# Tuning a minibinder against a bacterial DUF2004 protein

The target is a bacterial DUF2004 domain-containing protein, and the sequence here may be just one domain of it. Its binding site spans strands, helical residues and loops, mixing hydrophobic side chains with charged ones.

Target sequence: MVSNADEIAKREKAARAAIRHAFGTEEDEFGATLFVSHHIDEIDANYWQAHLGSNKPEPVQILDLLELRSHWGDDGDDGIEVFDFTLPDSVTDYVLSVRFDEAGEVEDISMES

The starting minibinder, 90 residues long: SEELIREFPSPEGRRIARFLLENSDKFPTAKFEVRAVVELYDAVPKARKLVNEFLRFLQESKEYDEETREDYRKLLRELRKALREVRRAR

Here is the predicted structure of the unmutated complex.
């Protein structure tokens, strides 16, 4: 049985890199760019102070704070197609979702609920 | 939200915007799609058909369960793909 643990770790790393690369591009209008802009506007400055030491975080600080919440696919919890990231302490119900295609490349980055 | 609705000059655009905002209780990300959906609706006849399918889906859905969430995400991906094609063609 081939272990997925190494592939999951590889994909998490790739997803985080893709998120950072996409941020600020026009193609990322509904992905990391939206996630950052929405949460800067909606989350209390005390949260940012507690987690980042700053009342006014830079976008990259927010992206670095993202935690992998789950990964799944068509077959449920054994899937490696979708990786959902969010912010610590359940401060938001939104996730930043990274979808991989059949070739193992990032296909989509989207803020989801 | 009334400020966002006033951005749209046509009655159809305003109606779509209001509908999406009203459905944001069930579909939390619908409020972020307002400008994109109206833009797509106005672009080409094929895009209008896709928008109408999306709006009907929102209207007919009773709750945001897992199956509905997956269908919603799929329709959004289709809308965003169409939007990129429309913008690229300009």
């Amino acid at each position: 049985m081939v272990s997925n643990a190494d592939e999951i770790a590889k994909r998490e790393k790739a997803a985080r890199a893709a998120i950072r690369h996409a941020f600020g591009t026009e193609e990322d209008e509904f992905g990391a760019t939206l996630f950052v802009s929405h949460h800067i506007d909606e989350i209390d400055a005390n949260y940012w102070q507690a987690h980042l030491g700053s009342n006014k975080p830079e976008p990259v600080q927010i992206l670095d704070l993202l935690e992998l919440r789950s990964h799944w696919g068509d077959d449920g919890d054994d899937g490696i197609e979708v990786f959902d990231f969010t912010l610590p302490d359940s401060v938001t119900d939104y996730v930043l979702s990274v979808r991989f295609d059949e070739a193992g490349e990032v296909e989509d980055i989207s803020m989801e609920s | 939200s009334e400020e966002l609705i006033r951005e749209f000059p046509s009655p159809e655009g305003r109606r779509i915007a209001r509908f999406l905002l009203e459905n944001s209780d069930k579909f939390p990300t619908a409020k972020f799609e307002v400008r994109a959906v109206v833009e797509l609706y106005d672009a080409v006849p094929k895009a209008r058909k896709l928008v109408n399918e999306f709006l009907r889906f929102l209207q007919e859905s009773k709750e945001y369960d897992e199956e509905t969430r997956e269908d919603y995400r799929k329709l959004l991906r289709e809308l965003r793909k169409a939007l990129r094609e429309v913008r690229r063609a300009r």

Each design mutates the best binder so far, called the template, and is compared with it. All structures and outcomes come from computation, not from measurement.

## Glutamine in place of Arg87

Arg87, in the binder's fifth helix, forms a salt bridge with target Glu29. Is a design with glutamine here predicted to bind more strongly?

No, it appears to bind far more weakly, and the prediction finds no reliable pose. Glutamine is polar but neutral, so the lost charge pairing is the likely cause.

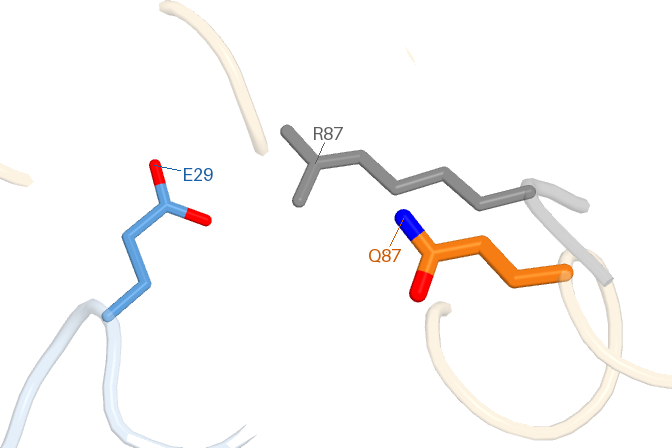
Glutamine (orange) in place of binder Arg87 (gray), with target Glu29 (blue). The close-ups each come from a single predicted structure, whose polar contacts are dashed; the text follows the consensus of the predictions, so the two can differ.

## Tyrosine in place of Arg77, asparagine in place of Arg87

Binder Arg77 sits near another positive charge, target Arg99, while binder Arg87 pairs with target Glu29. Which should bind more strongly, this double mutant or the template?

The template is predicted to win by a wide margin. The mutant cannot be placed with confidence. Losing the Glu29 bridge again could suffice, so tyrosine's own effect is unknown.

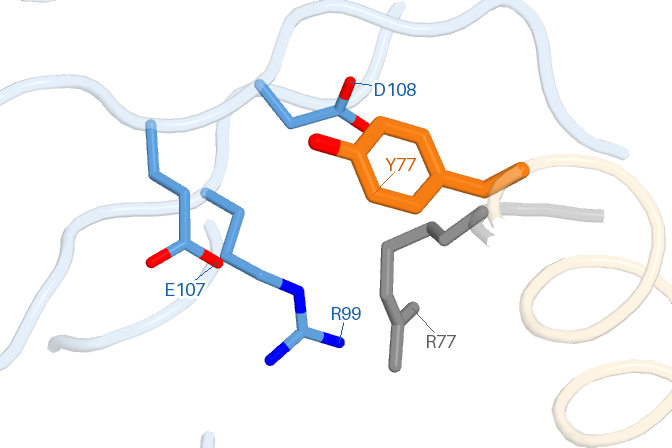
Tyrosine in place of Arg77, overlaid on the template's pose, with target Arg99, Glu107 and Asp108.

## Aspartate in place of Phe32

Phe32, in the binder's third helix, nestles against target Leu34, His38, Tyr94 and Met111. Is it true that aspartate here would impair recognition?

It is: predicted recognition suffers badly, and no dependable binding mode emerges. A short, charged side chain is probably costly to bury in this largely hydrophobic pocket.

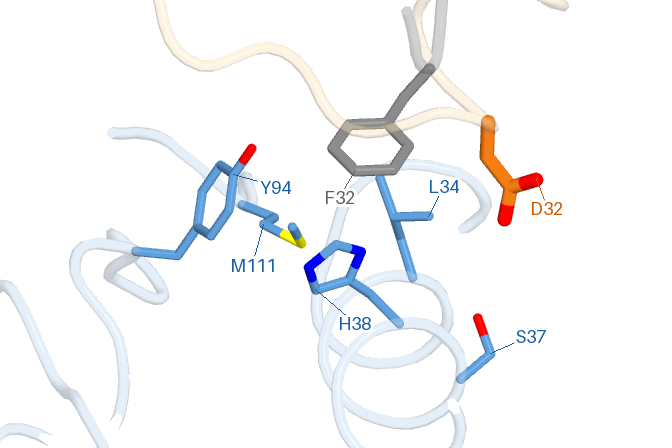
Aspartate in place of Phe32, with target Leu34, Ser37, His38, Tyr94 and Met111.

## Leucine in place of Phe32

Leucine offers the same pocket a branched hydrophobic side chain instead of the binder's aromatic ring. Would it disrupt binding?

Yes, modelled binding is severely disrupted, leaving the pose uncertain. Hydrophobicity alone seems insufficient; the ring's size and flatness probably matter too.

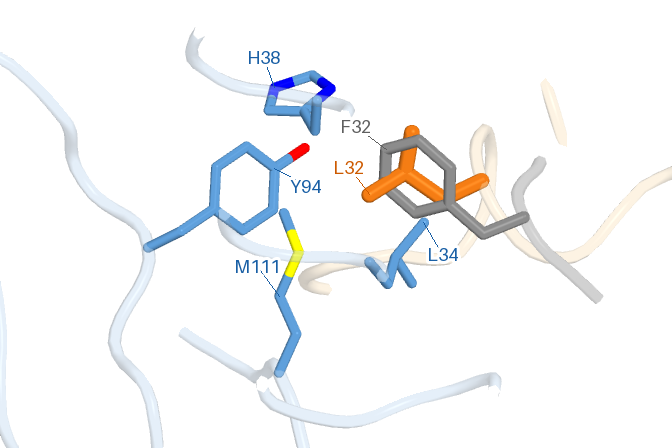
Leucine in place of Phe32, with target Leu34, His38, Tyr94 and Met111.

## Arginine in place of Glu70

Glu70, in the binder's fifth helix, rests against target Trp72. Does reversing its charge with arginine outperform the template?

Yes, it is predicted to bind better. Arg70 also lies against Trp72, and a positive side chain may better suit both that electron-rich ring and nearby target Asp74. This design becomes the template.

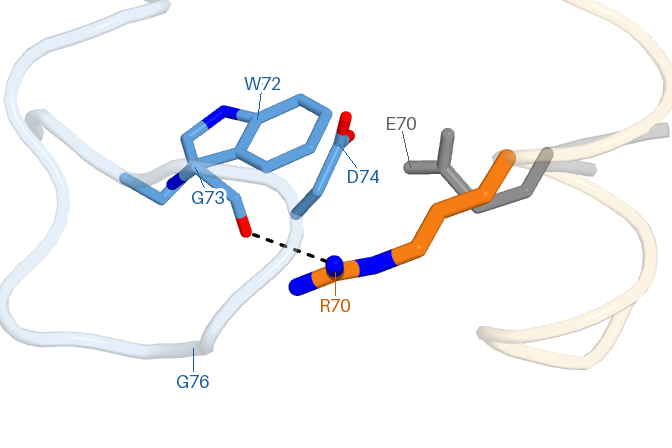
Arginine in place of Glu70, with target Trp72, Gly73, Asp74 and Gly76.

## Lysine in place of Arg77

Binder Arg77 now touches target Asp108 and, despite their like charges, target Arg99. Is lysine here predicted to strengthen binding?

No, binding appears weaker. Lys77 gains a salt bridge to target Glu107, but loses arginine's packing while staying close to the charge of Arg99. Arginine's broad, flat tip may be worth more than the new bridge.

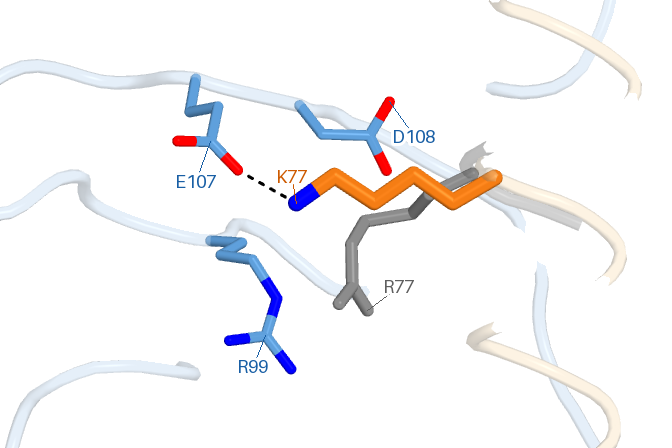
Lysine in place of Arg77, with target Arg99, Glu107 and Asp108.

## Tyrosine in place of Phe32, leucine in place of Arg84

Binder Phe32 occupies the hydrophobic pocket, whereas binder Arg84 has no consistent target partner. Which ranks higher, the double mutant or the template?

The template is computed to bind far more strongly. Tyr32 keeps target Leu34 and Met111 and hydrogen-bonds to His38, but no longer packs against His38 or Tyr94. Leu84 finds no lasting contact. The added hydroxyl is a suspect, though this pair cannot separate the two mutations.

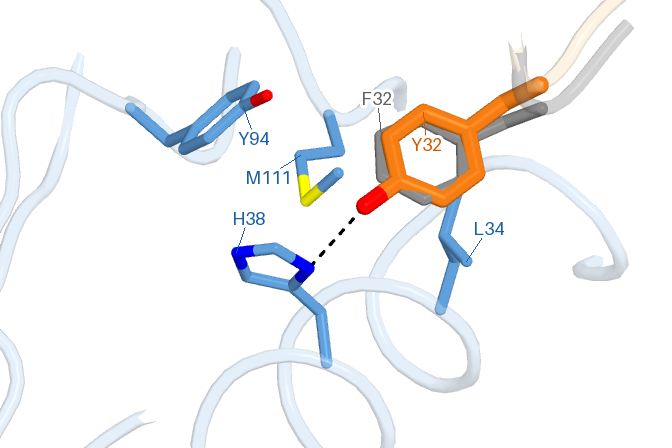
Tyrosine in place of Phe32 in the double mutant, with target Leu34, His38, Tyr94 and Met111.

## Tyrosine alone in place of Phe32

Here the only change is a hydroxyl on the binder's pocket-filling ring. Is it fair to say that this would impair recognition?

Yes, predicted recognition falls sharply. Tyr32 touches target Leu34, His38 and Met111 and hydrogen-bonds to His38, while binder Arg84 gains a bridge to target Asp108. However, binder residues 31 and 32 both lose target Tyr94, and binder Arg70 leaves target Trp72. Accommodating the hydroxyl may shift the whole binder.

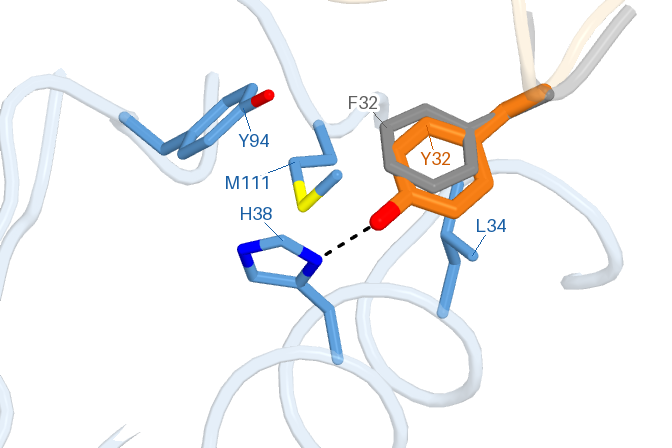
Tyrosine alone in place of Phe32, with target Leu34, His38, Tyr94 and Met111.

## Leucine in place of Arg70, aspartate in place of Arg77

Binder Arg70 meets target Trp72, and binder Arg77 meets target Arg99 and Asp108. Would replacing both disrupt binding?

Yes, expected binding drops steeply, with no trustworthy pose. Aspartate might complement Arg99, but target Glu107 and Asp108 could repel it, and leucine gives up any benefit of Arg70. Neither mutation can be blamed alone.

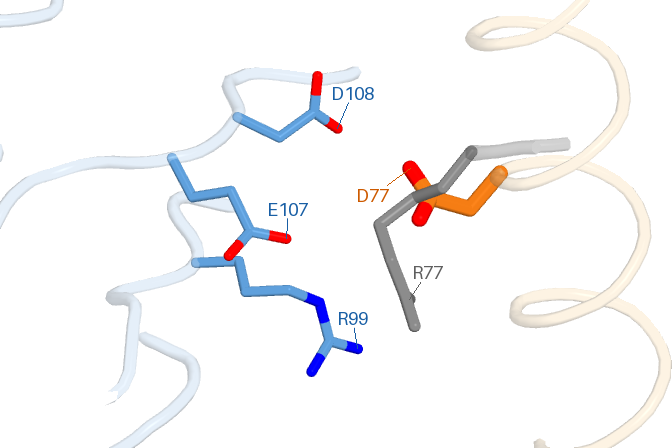
Aspartate in place of Arg77, with target Arg99, Glu107 and Asp108.

## Methionine in place of Phe32

Flexible methionine replaces the binder ring that contacts target Leu34, His38, Tyr94 and Met111. Does this design outperform the template?

No, it is predicted to underperform greatly. Met32 reaches the same partners, and binder Pro28, Arg80 and Leu83 even gain contacts, although binder Lys31 loses its hydrogen bond to target Tyr94. The contacts do not explain so large a drop; perhaps a rigid ring fills the pocket better.

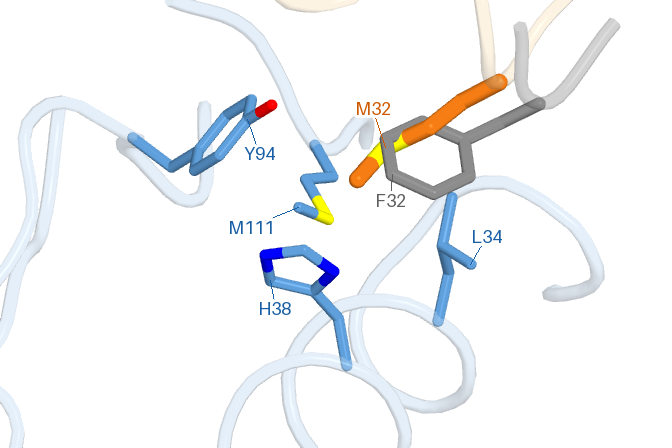
Methionine in place of Phe32, with target Leu34, His38, Tyr94 and Met111.

## Glutamate in place of Arg73

From the binder's fifth helix, Arg73 forms salt bridges with target Asp84 and Glu112 and hydrogen-bonds to the backbone of target Ser113. Is glutamate here predicted to give stronger binding?

No, binding appears much weaker, and the binder finds no convincing placement. Glutamate probably turns attraction to those acidic residues into repulsion.

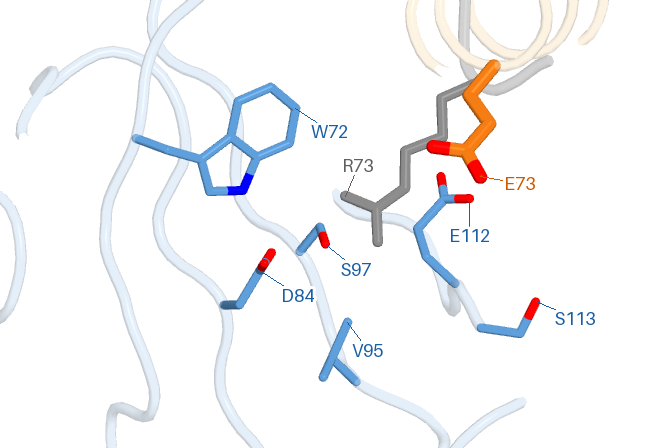
Glutamate in place of Arg73, with target Trp72, Asp84, Val95, Ser97, Glu112 and Ser113.

## Leucine in place of Phe32, asparagine in place of Arg69

Binder Phe32 sits in the pocket, while binder Arg69 only grazes target Ser113. Between this double mutant and the template, which should bind more strongly?

The prediction heavily favors the template and leaves the mutant's pose unresolved. Leucine at position 32 is already damaging alone, so this says little about asparagine.

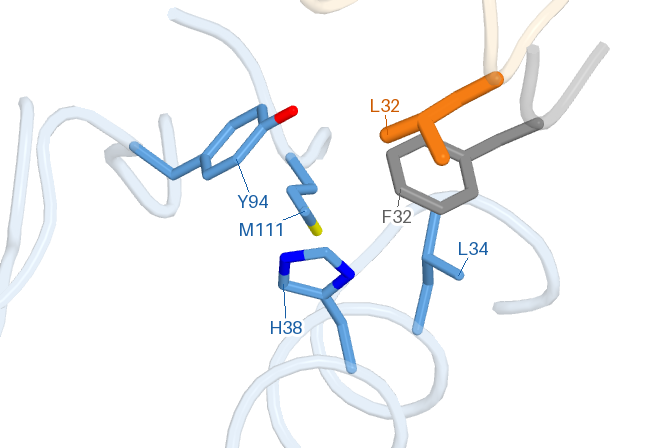
Leucine in place of Phe32 in the double mutant, with target Leu34, His38, Tyr94 and Met111.

## Threonine in place of Tyr64

Tyr64, in a binder loop, leans on target Ser113 and hydrogen-bonds to it. Is it true that the smaller threonine would impair recognition?

No, predicted recognition stays about the same, and the template is kept. Thr64 makes no persistent contact, but binder Arg73 picks up target Trp72 and binder Arg80 bridges to target Glu112. These gains may compensate, or the Ser113 contacts may contribute little.

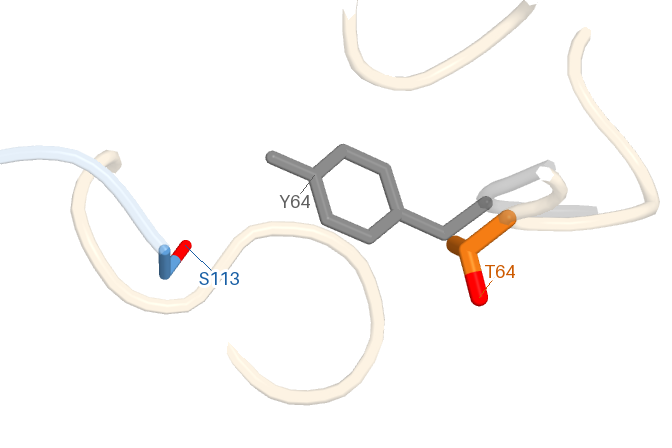
Threonine in place of Tyr64, with target Ser113.

## Lysine in place of Asp71, threonine in place of Leu76

In the binder's fifth helix, Asp71 has no regular target contact and Leu76 just brushes target Glu112. Would these mutations disrupt binding?

No, they enhance predicted binding, and both join the template. Neither new residue adds a contact. Elsewhere, the backbone of binder Pro28 hydrogen-bonds to target Tyr94, binder Arg73 trades its Glu112 bridge for packing against target Trp72, and binder Arg80 pairs with Glu112. A more positive binder may suit this acidic site, or the helix may settle differently, but neither mutation can take sole credit.

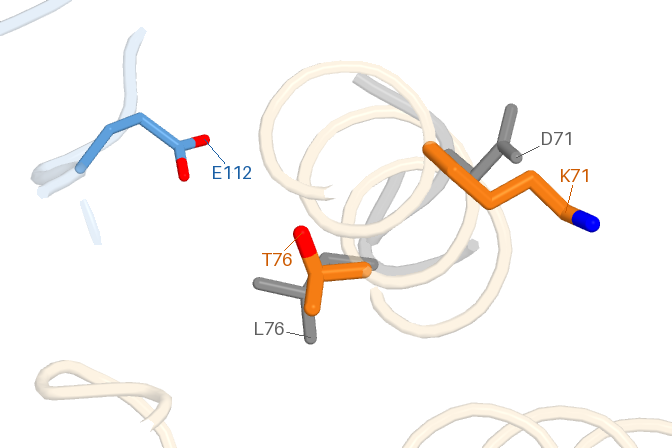
Threonine in place of Leu76 and lysine in place of Asp71, with target Glu112.

## Tyrosine in place of Glu33

Glu33, in the binder's third helix, makes only glancing contact with target Phe30. Does a design with tyrosine here outperform the template?

Yes, it does in the prediction, and it becomes the template. Tyr33 packs against Phe30. Binder Arg73 regains its bridge to target Glu112, while binder Pro28 and Arg69 lose their hydrogen bonds to target Tyr94 and Ser113, respectively. An aromatic ring plausibly suits Phe30 and its acidic loop better than a negative charge does.

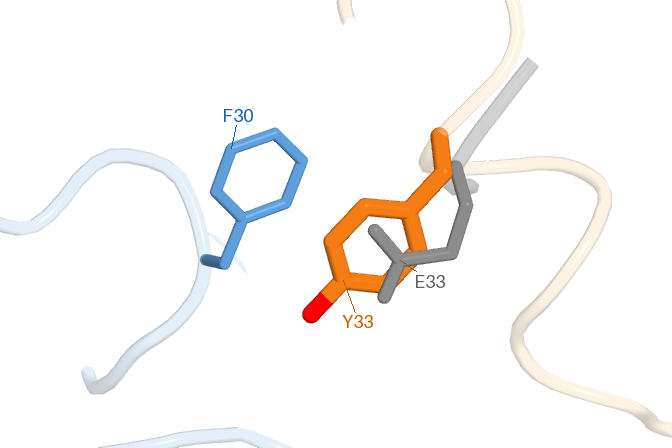
Tyrosine in place of Glu33, with target Phe30.

## Valine in place of Lys31

Lys31, also in the binder's third helix, hydrogen-bonds to target Tyr94. Is valine here predicted to tighten binding?

No, the two designs appear comparable, so the template keeps lysine. Val31 has no stable contact with the target, suggesting that the hydrogen bond is dispensable.

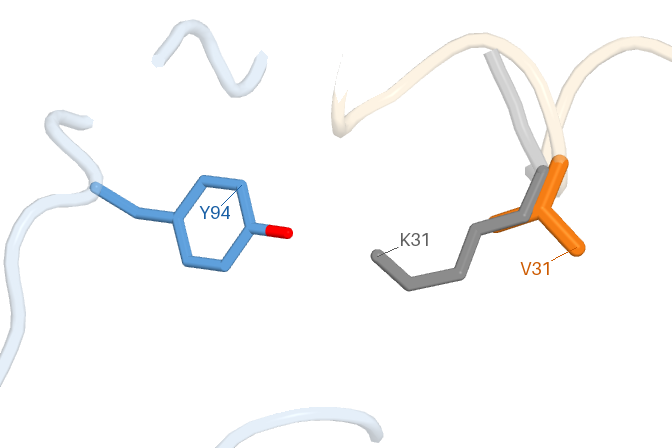
Valine in place of Lys31, with target Tyr94.

## The resulting binder

The best design carries tyrosine in place of Glu33, arginine in place of Glu70, lysine in place of Asp71 and threonine in place of Leu76. Its interface is modelled with confidence, and its predicted binding is far better than that of the starting binder.

Its sequence: SEELIREFPSPEGRRIARFLLENSDKFPTAKFYVRAVVELYDAVPKARKLVNEFLRFLQESKEYDEETRRKYRKLTRELRKALREVRRAR

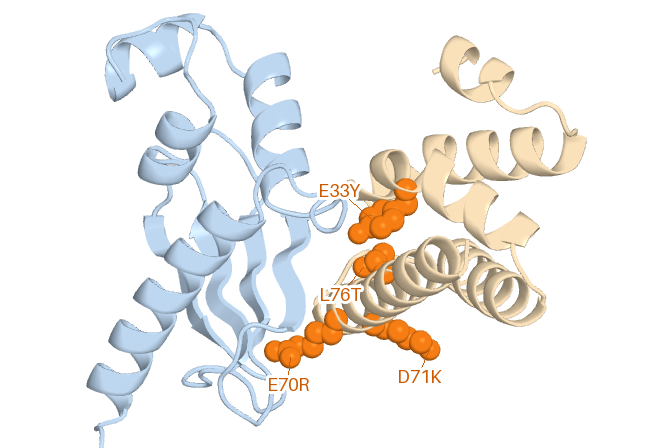
The final complex, with the target pale blue, the binder pale orange and the mutated side chains as orange spheres.

## What this target wants

The predictions favor an aromatic anchor on the binder's third helix. Position 32 needs phenylalanine against target Leu34, His38, Tyr94 and Met111: aspartate, leucine, methionine and even tyrosine all fare far worse. Next door, tyrosine at position 33 is preferred over glutamate against target Phe30.

Along the fifth helix, they favor arginines: position 70 against target Trp72, 73 against Asp84 and Glu112, 77 against Arg99 and Asp108, and 87 against Glu29. Binder Arg80 also reaches target Phe30, Asp108, Ser110 and Glu112, though no design tests it. Binder Lys71 and Thr76 help as a pair, apparently indirectly, while positions 31 and 64 tolerate valine and threonine, respectively.

The changes to avoid, by these predictions, are replacing binder Phe32, putting acidic side chains opposite the target's own, neutralizing binder Arg87, and treating lysine as a stand-in for binder Arg77.